Client: My target is the serine/threonine-protein kinase RsbW from Pseudoxanthobacter, possibly just one domain of it. How does my 81-residue minibinder sit on it?

Target: MVDAIDLTVPAEIGALDAVHDSIHAFSRRHGLAPRTSYALELVVDEFMTNVVEHGYEGLEPGPVSLLVTMVDGVIQGEIADEGHAFDPTAAPEPDITSDVAERAVGGLGVHLSRHLLDSLDYRRAGIRNIVRFRLTPQPT

Starting binder: SNAALRRALYKLGMRKIRRFMKNNPDASAEDIRDLMYLLFDVMDDIIKENGGDDDGVDDEEIEEFKEEFKKVVDEYVEERR

Here is the predicted structure of the unmutated complex.
């Protein structure tokens, strides 16, 4: 029985079904509480979609990988691609003093993800963008 | 302003609900509502961080926002059936 997700797909919207199927299987295998499973899926969807939509703009779709493990009771995740250098965690903070809502939407998806996670970080290693996160499961 | 932030959060929340339903075609109404309540908790945190006023403004306005969002989600789920 495989205890982890270790998946590489092309950076295409049609490849995301396999990603979500893997998350559902992982949640079932580890008996994750519904809120934890939803949080994991929301976070992975946000960052994978960012890579699909923006990571290879002007390029042939390249690889995007997802690694999710359970280590000492904590979910650890890593999403990596070989696209354009881009730090999704550096998105602008929402400006609550303005009625220009369009600007706020641009950064809110990642901002929402930060509130679901114990930690979120980004690094560029050679040609790879690497986003890492940790998520402590809710009690069942 | 908090009004602009709440409108942006409303749009984001509905986008997350729609994508969740697409990725979970067998999700029950209860599953969708559980997701909605998770989003409410996160939205409260974001509003507090950016508004700074979790007490003096309006527990009632926050609850009105949540009820309107809940109504929209319920209608969307019913239309899917």
């Amino acid at each position: 029985m495989v205890d982890a997700i270790d998946l590489t797909v092309p950076a295409e919207i049609g490849a995301l079904d396999a990603v979500h199927d893997s998350i559902h299987a992982f949640s079932r295998r580890h008996g994750l509480a519904p809120r934890t499973s939803y949080a994991l899926e929301l976070v992975v969807d946000e960052f994978m979609t960012n890579v699909v939509e923006h990571g290879y703009e002007g390029l042939e779709p390249g690889p995007v990988s997802l690694l999710v493990t359970m280590v000492d009771g904590v979910i650890q995740g890593e999403i990596a691609d070989e696209g354009h250098a881009f730090d999704p965690t550096a998105a602008p903070e929402p400006d609550i003093t303005s009625d220009v809502a369009e600007r706020a939407v641009g950064g809110l998806g990642v901002h929402l993800s930060r509130h679901l996670l114990d930690s979120l970080d980004y690094r560029r290693a050679g040609i790879r963008n690497i986003v890492r996160f940790r998520l402590t499961p809710q009690p069942t | 302003s908090n009004a602009a932030l709440r409108r942006a959060l409303y749009k984001l929340g509905m986008r997350k609900i729609r994508r969740f339903m697409k990725n979970n075609p067998d999700a029950s109404a209860e599953d969708i509502r559980d997701l909605m309540y998770l989003l409410f908790d996160v939205m409260d945190d974001i509003i507090k961080e950016n508004g700074g006023d979790d007490d003096g403004v309006d527990d009632e306005e926050i609850e009105e926002f949540k009820e309107e969002f809940k109504k929209v989600v319920d209608e969307y789920v019913e239309e899917r059936r």

Consultant: All structures and outcomes here are computed, not measured. The binder's first helix lays L9 and L12 against a hydrophobic patch around target L108, while its K16 and R19 form salt bridges with target E46 and D45. Its second helix runs past target R35, Y38, L112 and H115. Each mutant is compared with the parent, the best binder so far.

Client: What's the binding verdict on R7->Y, R19->N, N23->Q and L39->F?

Consultant: Unfavorable: weaker predicted binding. Uncharged N19 gives up the salt bridge to target D45, a likely cost, and the binder shifts. Q23 moves its hydrogen bond from target H20 to D17, F39 still meets target L112, and position 7 stays off the interface.

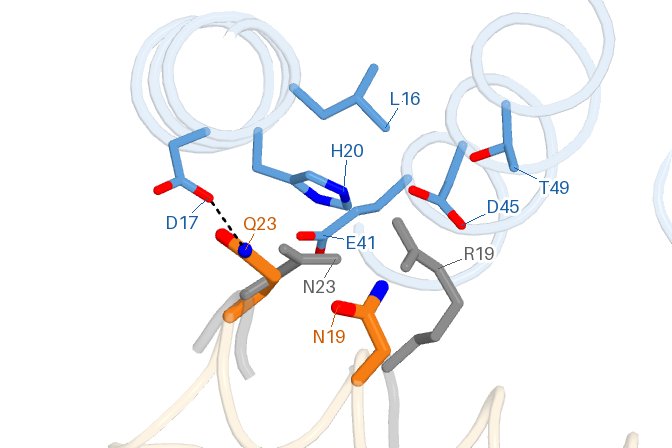
N23->Q and R19->N near target H20 and D45, with old side chains gray, new ones orange and target residues blue. Only one of the repeated predictions is pictured each time, with dashes for its possible hydrogen bonds; the description keeps to bonds found in a majority of the models.

Client: Do F20->Y, L38->Y, D41->E and N50->Y weaken or strengthen the grip?

Consultant: They strengthen it in the prediction, and this becomes the parent. Where N50 only grazed the target's loop, Y50 rests against target E93, P94 and H111, hydrogen-bonding to the histidine. Binder Y20 now also reaches target E41, binder Y38 reaches target R35, and binder E41 keeps the salt bridge to that arginine. The tyrosines plausibly cover more surface, but no mutation earns sole credit.

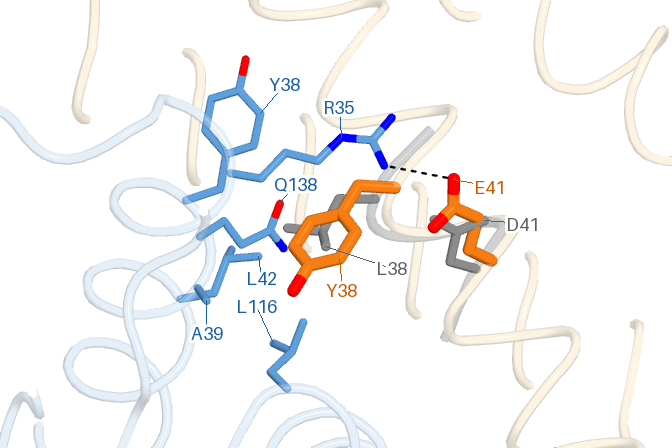
L38->Y and D41->E near target R35 and L116.

Client: Will the target be bound less tightly after L5->M, L9->N, L12->Y and Y20->L?

Consultant: Yes, far less tightly, by prediction. Y12 trades target L112 for V105 and a hydrogen bond to target E46, and the binder shifts. M5 retains only target I96, while polar N9 faces greasy target L108. L20 keeps its partners, so disturbed hydrophobic packing earlier in the helix is my suspect.

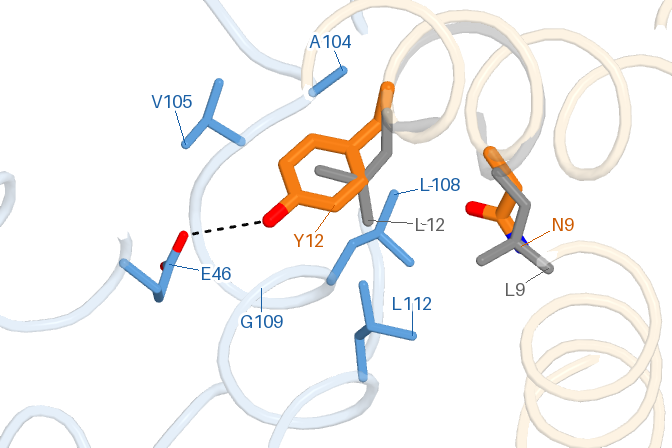
L12->Y and L9->N near target L108 and L112.

Client: What's the verdict on R15->E, R19->L, L35->V and Y50->R?

Consultant: Unfavorable: binding is computed to weaken. R50 gains a salt bridge to target E93 but loses the ring's packing, and L19 cannot pair with target D45. The new bridge apparently doesn't compensate. V35 still touches target Y38, and position 15 had little contact to lose.

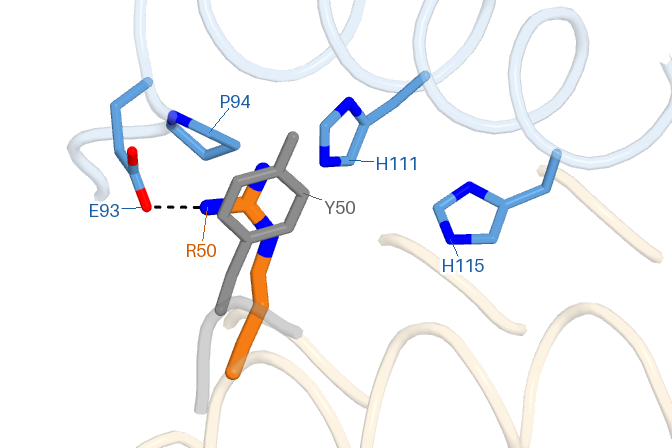
Y50->R near target E93, P94 and H111.

Client: Do S1->T, L35->E, L39->M and I46->Y loosen or tighten the hold?

Consultant: They are predicted to loosen it greatly, leaving no reliable placement to read contacts from. E35 puts a charge where leucine lay against target Y38, and Y46 may crowd target L112 and H115. Both explanations are tentative.

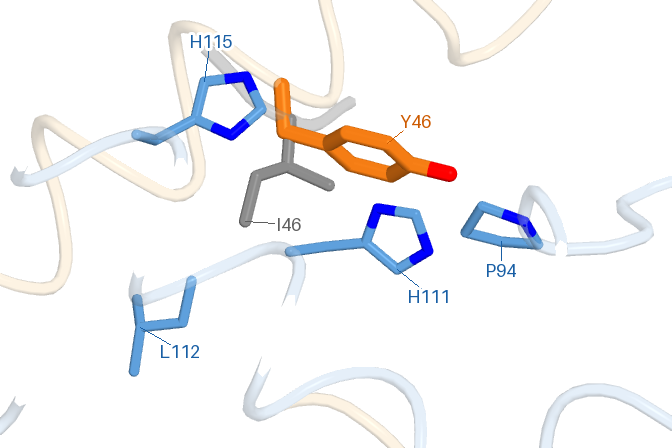
I46->Y near target L112 and H115, overlaid on the parent's pose.

Client: Is binding less tight after K11->S, D31->Q, L39->M and Y50->N?

Consultant: No, about equally tight in the model, so the parent stays. Q31 and M39 preserve their contacts, and K11 was marginal. Yet N50 loses nearly all the tyrosine's contacts, and binder S1 loses its backbone hydrogen bond to target I96. Neither feature seems indispensable.

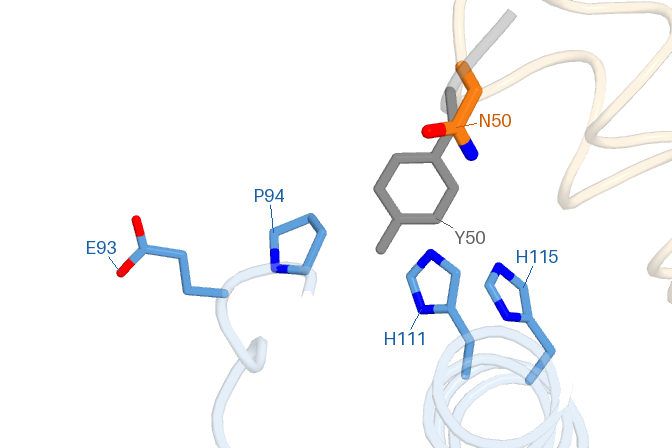
Y50->N near target P94 and H111.

Client: How do you judge L5->E, K16->Q, R19->Q and D31->Y?

Consultant: Very unfavorable: much weaker predicted binding. The glutamines at 16 and 19 drop the salt bridges to target E46 and D45, probably leaving that acidic patch poorly matched. Charged E5 abandons leucine's packing on target P94 and I96. Y31 swaps a hydrogen bond for contact with target P34.

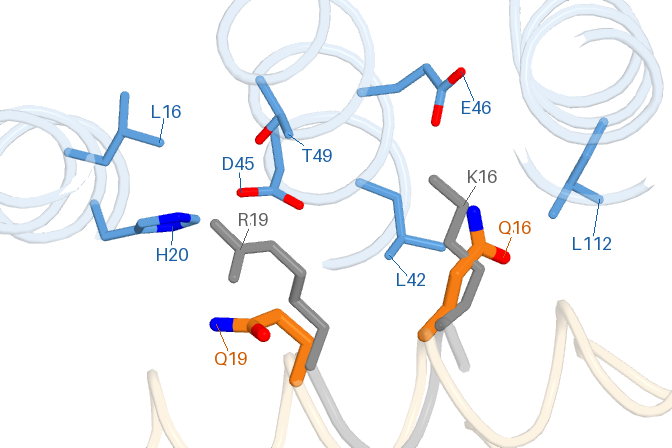
K16->Q and R19->Q near target D45 and E46.

Client: Do S1->E, Y20->F, L39->M and Y50->A weaken or strengthen the grip?

Consultant: They weaken it sharply in the prediction. A50 loses touch with the target, E1 loses the bond to target I96, and F20 keeps its partners. Since similar losses were tolerated alongside Y50->N, the contacts don't explain a drop this large.

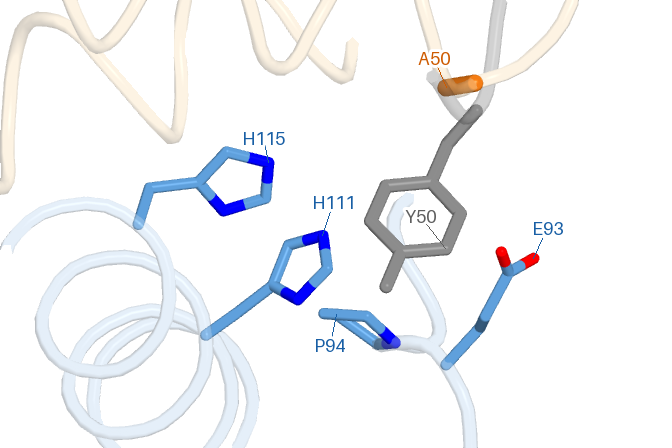
Y50->A near target P94 and H111.

Client: Will the target be held less tightly after N23->S, N24->S, Y38->H and Y50->K?

Consultant: Yes, the modelled hold is far looser. Short S24 loses the hydrogen bonds to target H24 and E41, although S23 picks up the glutamate. Binder H38 gains hydrogen bonds but leaves target L116, and K50 touches only target E93. Binder L12 and K16 also lose target L112, suggesting new polar contacts don't replace hydrophobic ones.

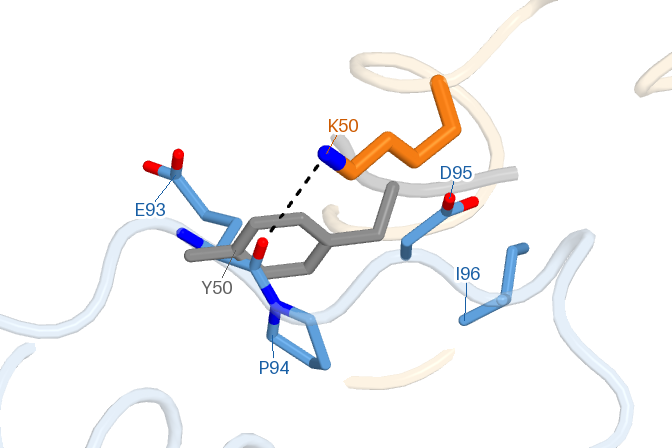
Y50->K near target E93 and P94, with the parent overlaid on the new pose.

Client: What's the verdict on L5->Q, R15->Y, I46->Y and Y50->M?

Consultant: Unfavorable: weaker computed binding. Q5 leaves target P94, I96 and L108 for A101. Y46 reaches target L108 and H111 but loses L112, and neither Y15 nor M50 makes lasting contact. The extra bulk at 46 seems to rearrange the packing without improving it.

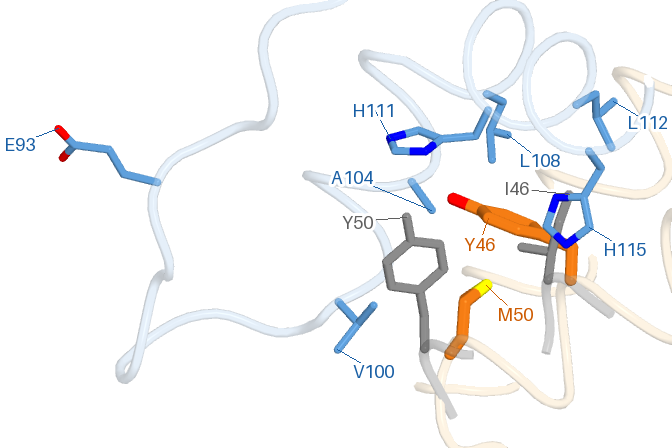
I46->Y and Y50->M near target L108, H111 and H115.

Client: Do S1->P, N23->A, I46->L and E49->F loosen or tighten the hold?

Consultant: They loosen it, according to the model. Hydrogen bonds vanish from P1 to target I96, from A23 to target H20, and from F49 to target H115. L46 packs as isoleucine did, so the lost polar contacts may be responsible together.

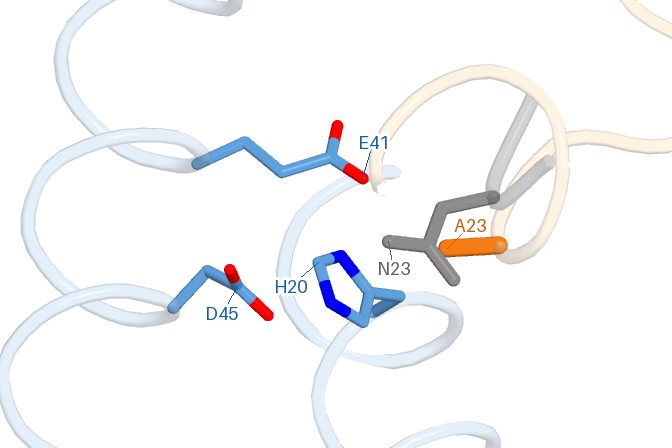
N23->A near target H20.

Client: Is binding less tight after R15->T, K16->R, R19->L and F69->L?

Consultant: Yes, it is predicted to be less tight. R16 keeps the salt bridge to target E46 but not lysine's contact with target L112, and L19 forfeits the bridge to target D45. Position 15 is peripheral, and 69, in the third helix, lies off the interface. One positive charge may not suffice here.

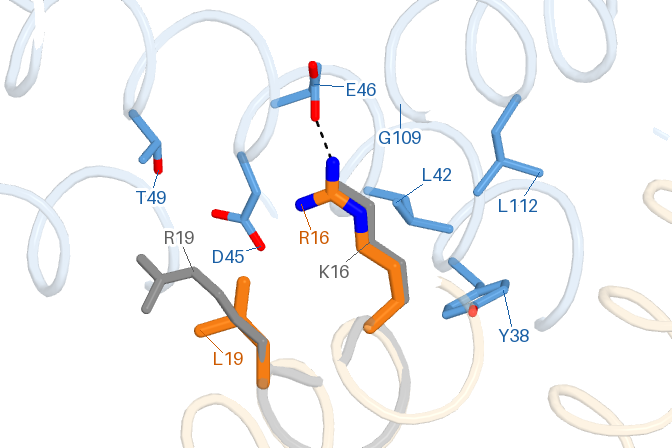
K16->R and R19->L near target D45 and E46.

Client: How do you judge L12->R, D34->E, L35->D and E41->M?

Consultant: Very unfavorable: predicted binding falls far, with no trustworthy pose. Charges replace the leucines facing target L108, L112 and Y38, and burying charge is usually costly. M41 also cannot form a salt bridge with target R35, while E34 at least stays acidic.

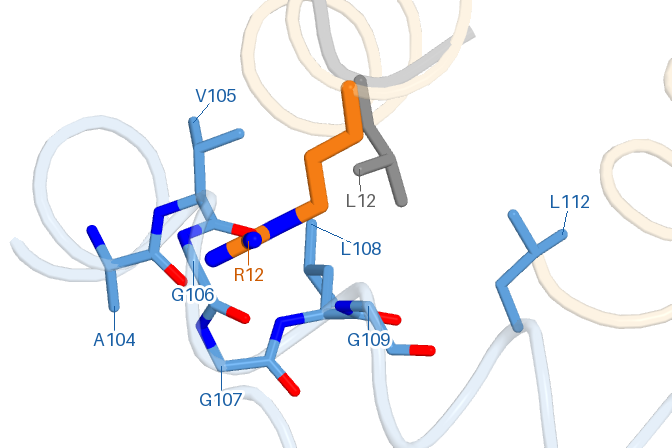
L12->R near target L108, G109 and L112, overlaid on the parent's pose.

Client: Do A4->I, L5->I, L12->G and K16->E weaken or strengthen the grip?

Consultant: They weaken it drastically in the model, which finds no dependable arrangement. G12 removes a central hydrophobic side chain, and E16 would likely repel target E46. The branched isoleucines might also fit poorly where A4 met target E102 and L5 met target I96.

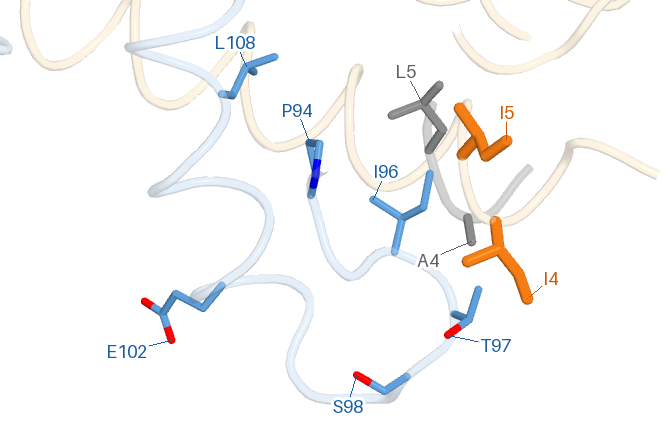
A4->I and L5->I near target I96 and E102.

Client: Will the target be bound less tightly after L12->S, K16->R, N23->G and Y50->F?

Consultant: Yes, much less tightly, as computed. S12 loses leucine's contacts with target L108, G109 and L112, and G23 loses target H20. R16 retains its salt bridge, while F50 still packs but cannot hydrogen-bond to target H111. Position 12 is a likely culprit, since every replacement there accompanies a large decline.

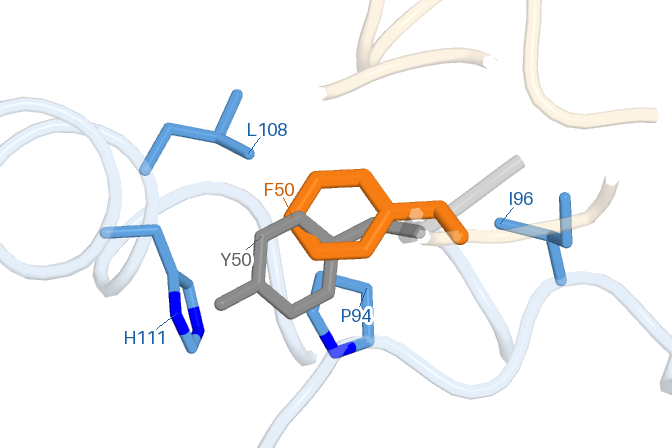
Y50->F near target P94 and H111, with the parent overlaid on the new pose.

Client: What's the verdict on G13->L, L35->I, I46->M and K70->T?

Consultant: Favorable: stronger predicted binding, making this the new parent. L13 reaches target L112, where glycine offered nothing. I35 adds target P34 and R35 to its contact with target Y38, and flexible M46 adds target H111 to L112 and H115. T70 stays off the interface. Fuller nonpolar packing probably outweighs a few contacts lost elsewhere, and leucine also suits a helix better than glycine.

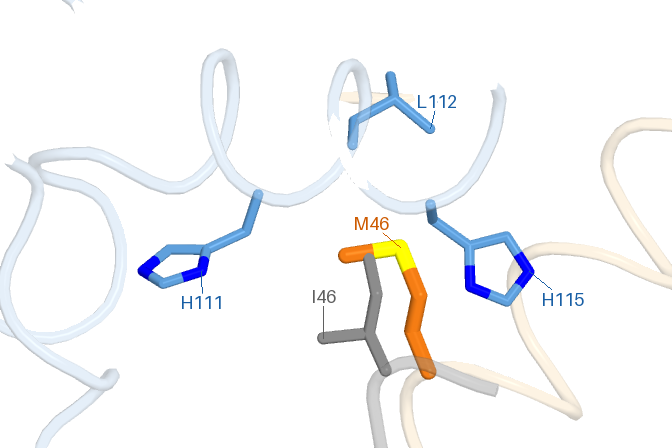
I46->M near target H111, L112 and H115.

Client: Do K16->R, R19->L, D45->K and D74->N loosen or tighten the hold?

Consultant: They are expected to loosen it. R16 switches to target D45, which L19 no longer pairs with, so target E46 loses its partner. Binder L13 also leaves target L112. Binder K45 still touches target H115, and N74 makes no contact. Again, one basic residue seems unable to replace the pair.

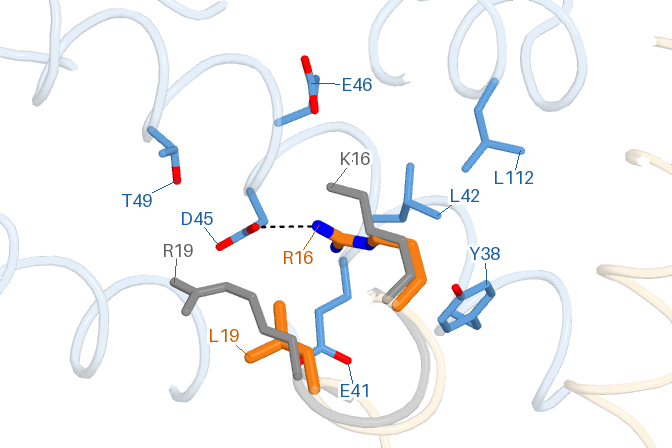
K16->R and R19->L near target D45 and E46.

Client: Is binding less tight after L9->F, I17->Y, L39->M and E41->D?

Consultant: Yes, far less tight in the prediction. Shorter binder D41 loses the salt bridge to target R35. F9 and M39 keep their partners, and Y17 settles against target Y38. Aspartate made that bridge in the starting design, so length alone is no explanation, and the larger rings may be altering the fit.

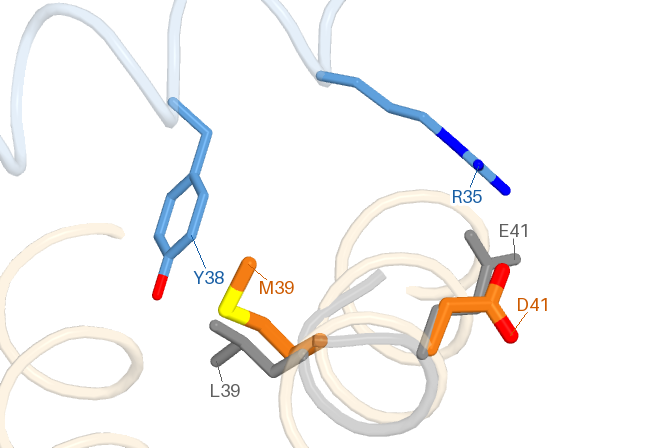
L39->M and E41->D near target R35 and Y38.

Client: How do you judge R19->A, Y20->F, N24->I and Y37->F?

Consultant: Very unfavorable: much weaker modelled binding. A19 loses target D45, and I24 touches target H24 and E41 without asparagine's hydrogen bonds. F20 and F37 change little at the interface, so the lost polar partnerships are the likelier cause.

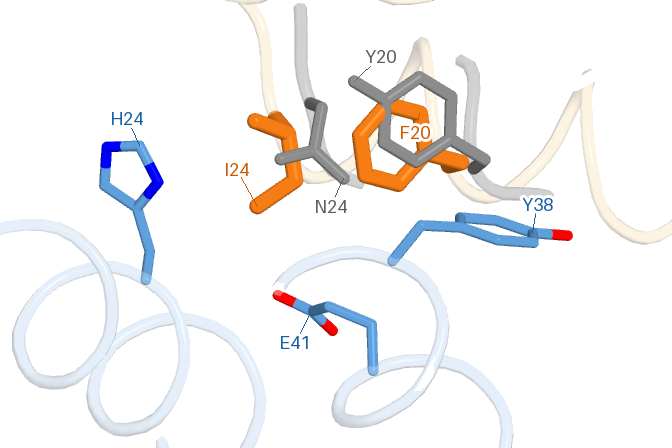
N24->I and Y20->F near target H24, Y38 and E41.

Client: Which design comes out best overall?

Consultant: The one combining F20->Y, L38->Y, D41->E and N50->Y with G13->L, L35->I, I46->M and K70->T. It is predicted to bind far better than the start, with a confidently modelled interface.

Final binder: SNAALRRALYKLLMRKIRRYMKNNPDASAEDIRDIMYYLFEVMDDMIKEYGGDDDGVDDEEIEEFKEEFTKVVDEYVEERR

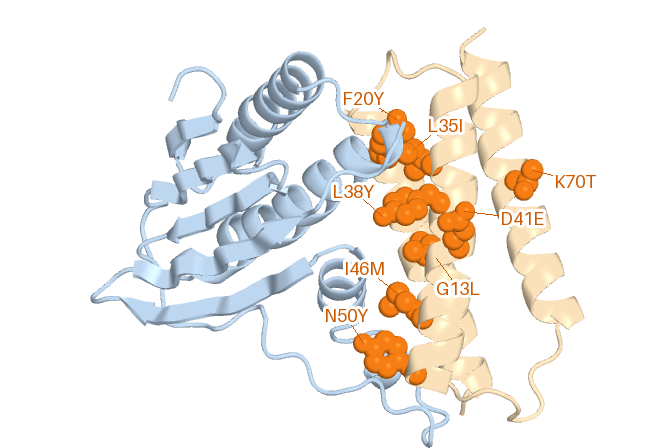
The final complex, with the target pale blue, the binder pale orange and side chains that differ from the start as orange spheres.

Client: What does this target want from a binder?

Consultant: The mutations come in groups, so individual roles are inferred. The predictions favor leucines at binder positions 5, 9, 12 and 13, covering target P94, I96, L108 and L112. They favor binder K16 and R19 opposite target E46 and D45, asparagines at 23 and 24 by target H20 and H24, and acidic binder D34 and E41 around target R35.

Broad packing also looks helpful: binder Y20, I35 and Y38 around target Y38, and binder M46 and Y50 by target H111, although asparagine can be tolerated at 50. The predictions argue against replacing binder L12, putting charge at 5 or 35, placing tyrosine at 46, or removing the positive charge at 16 or 19.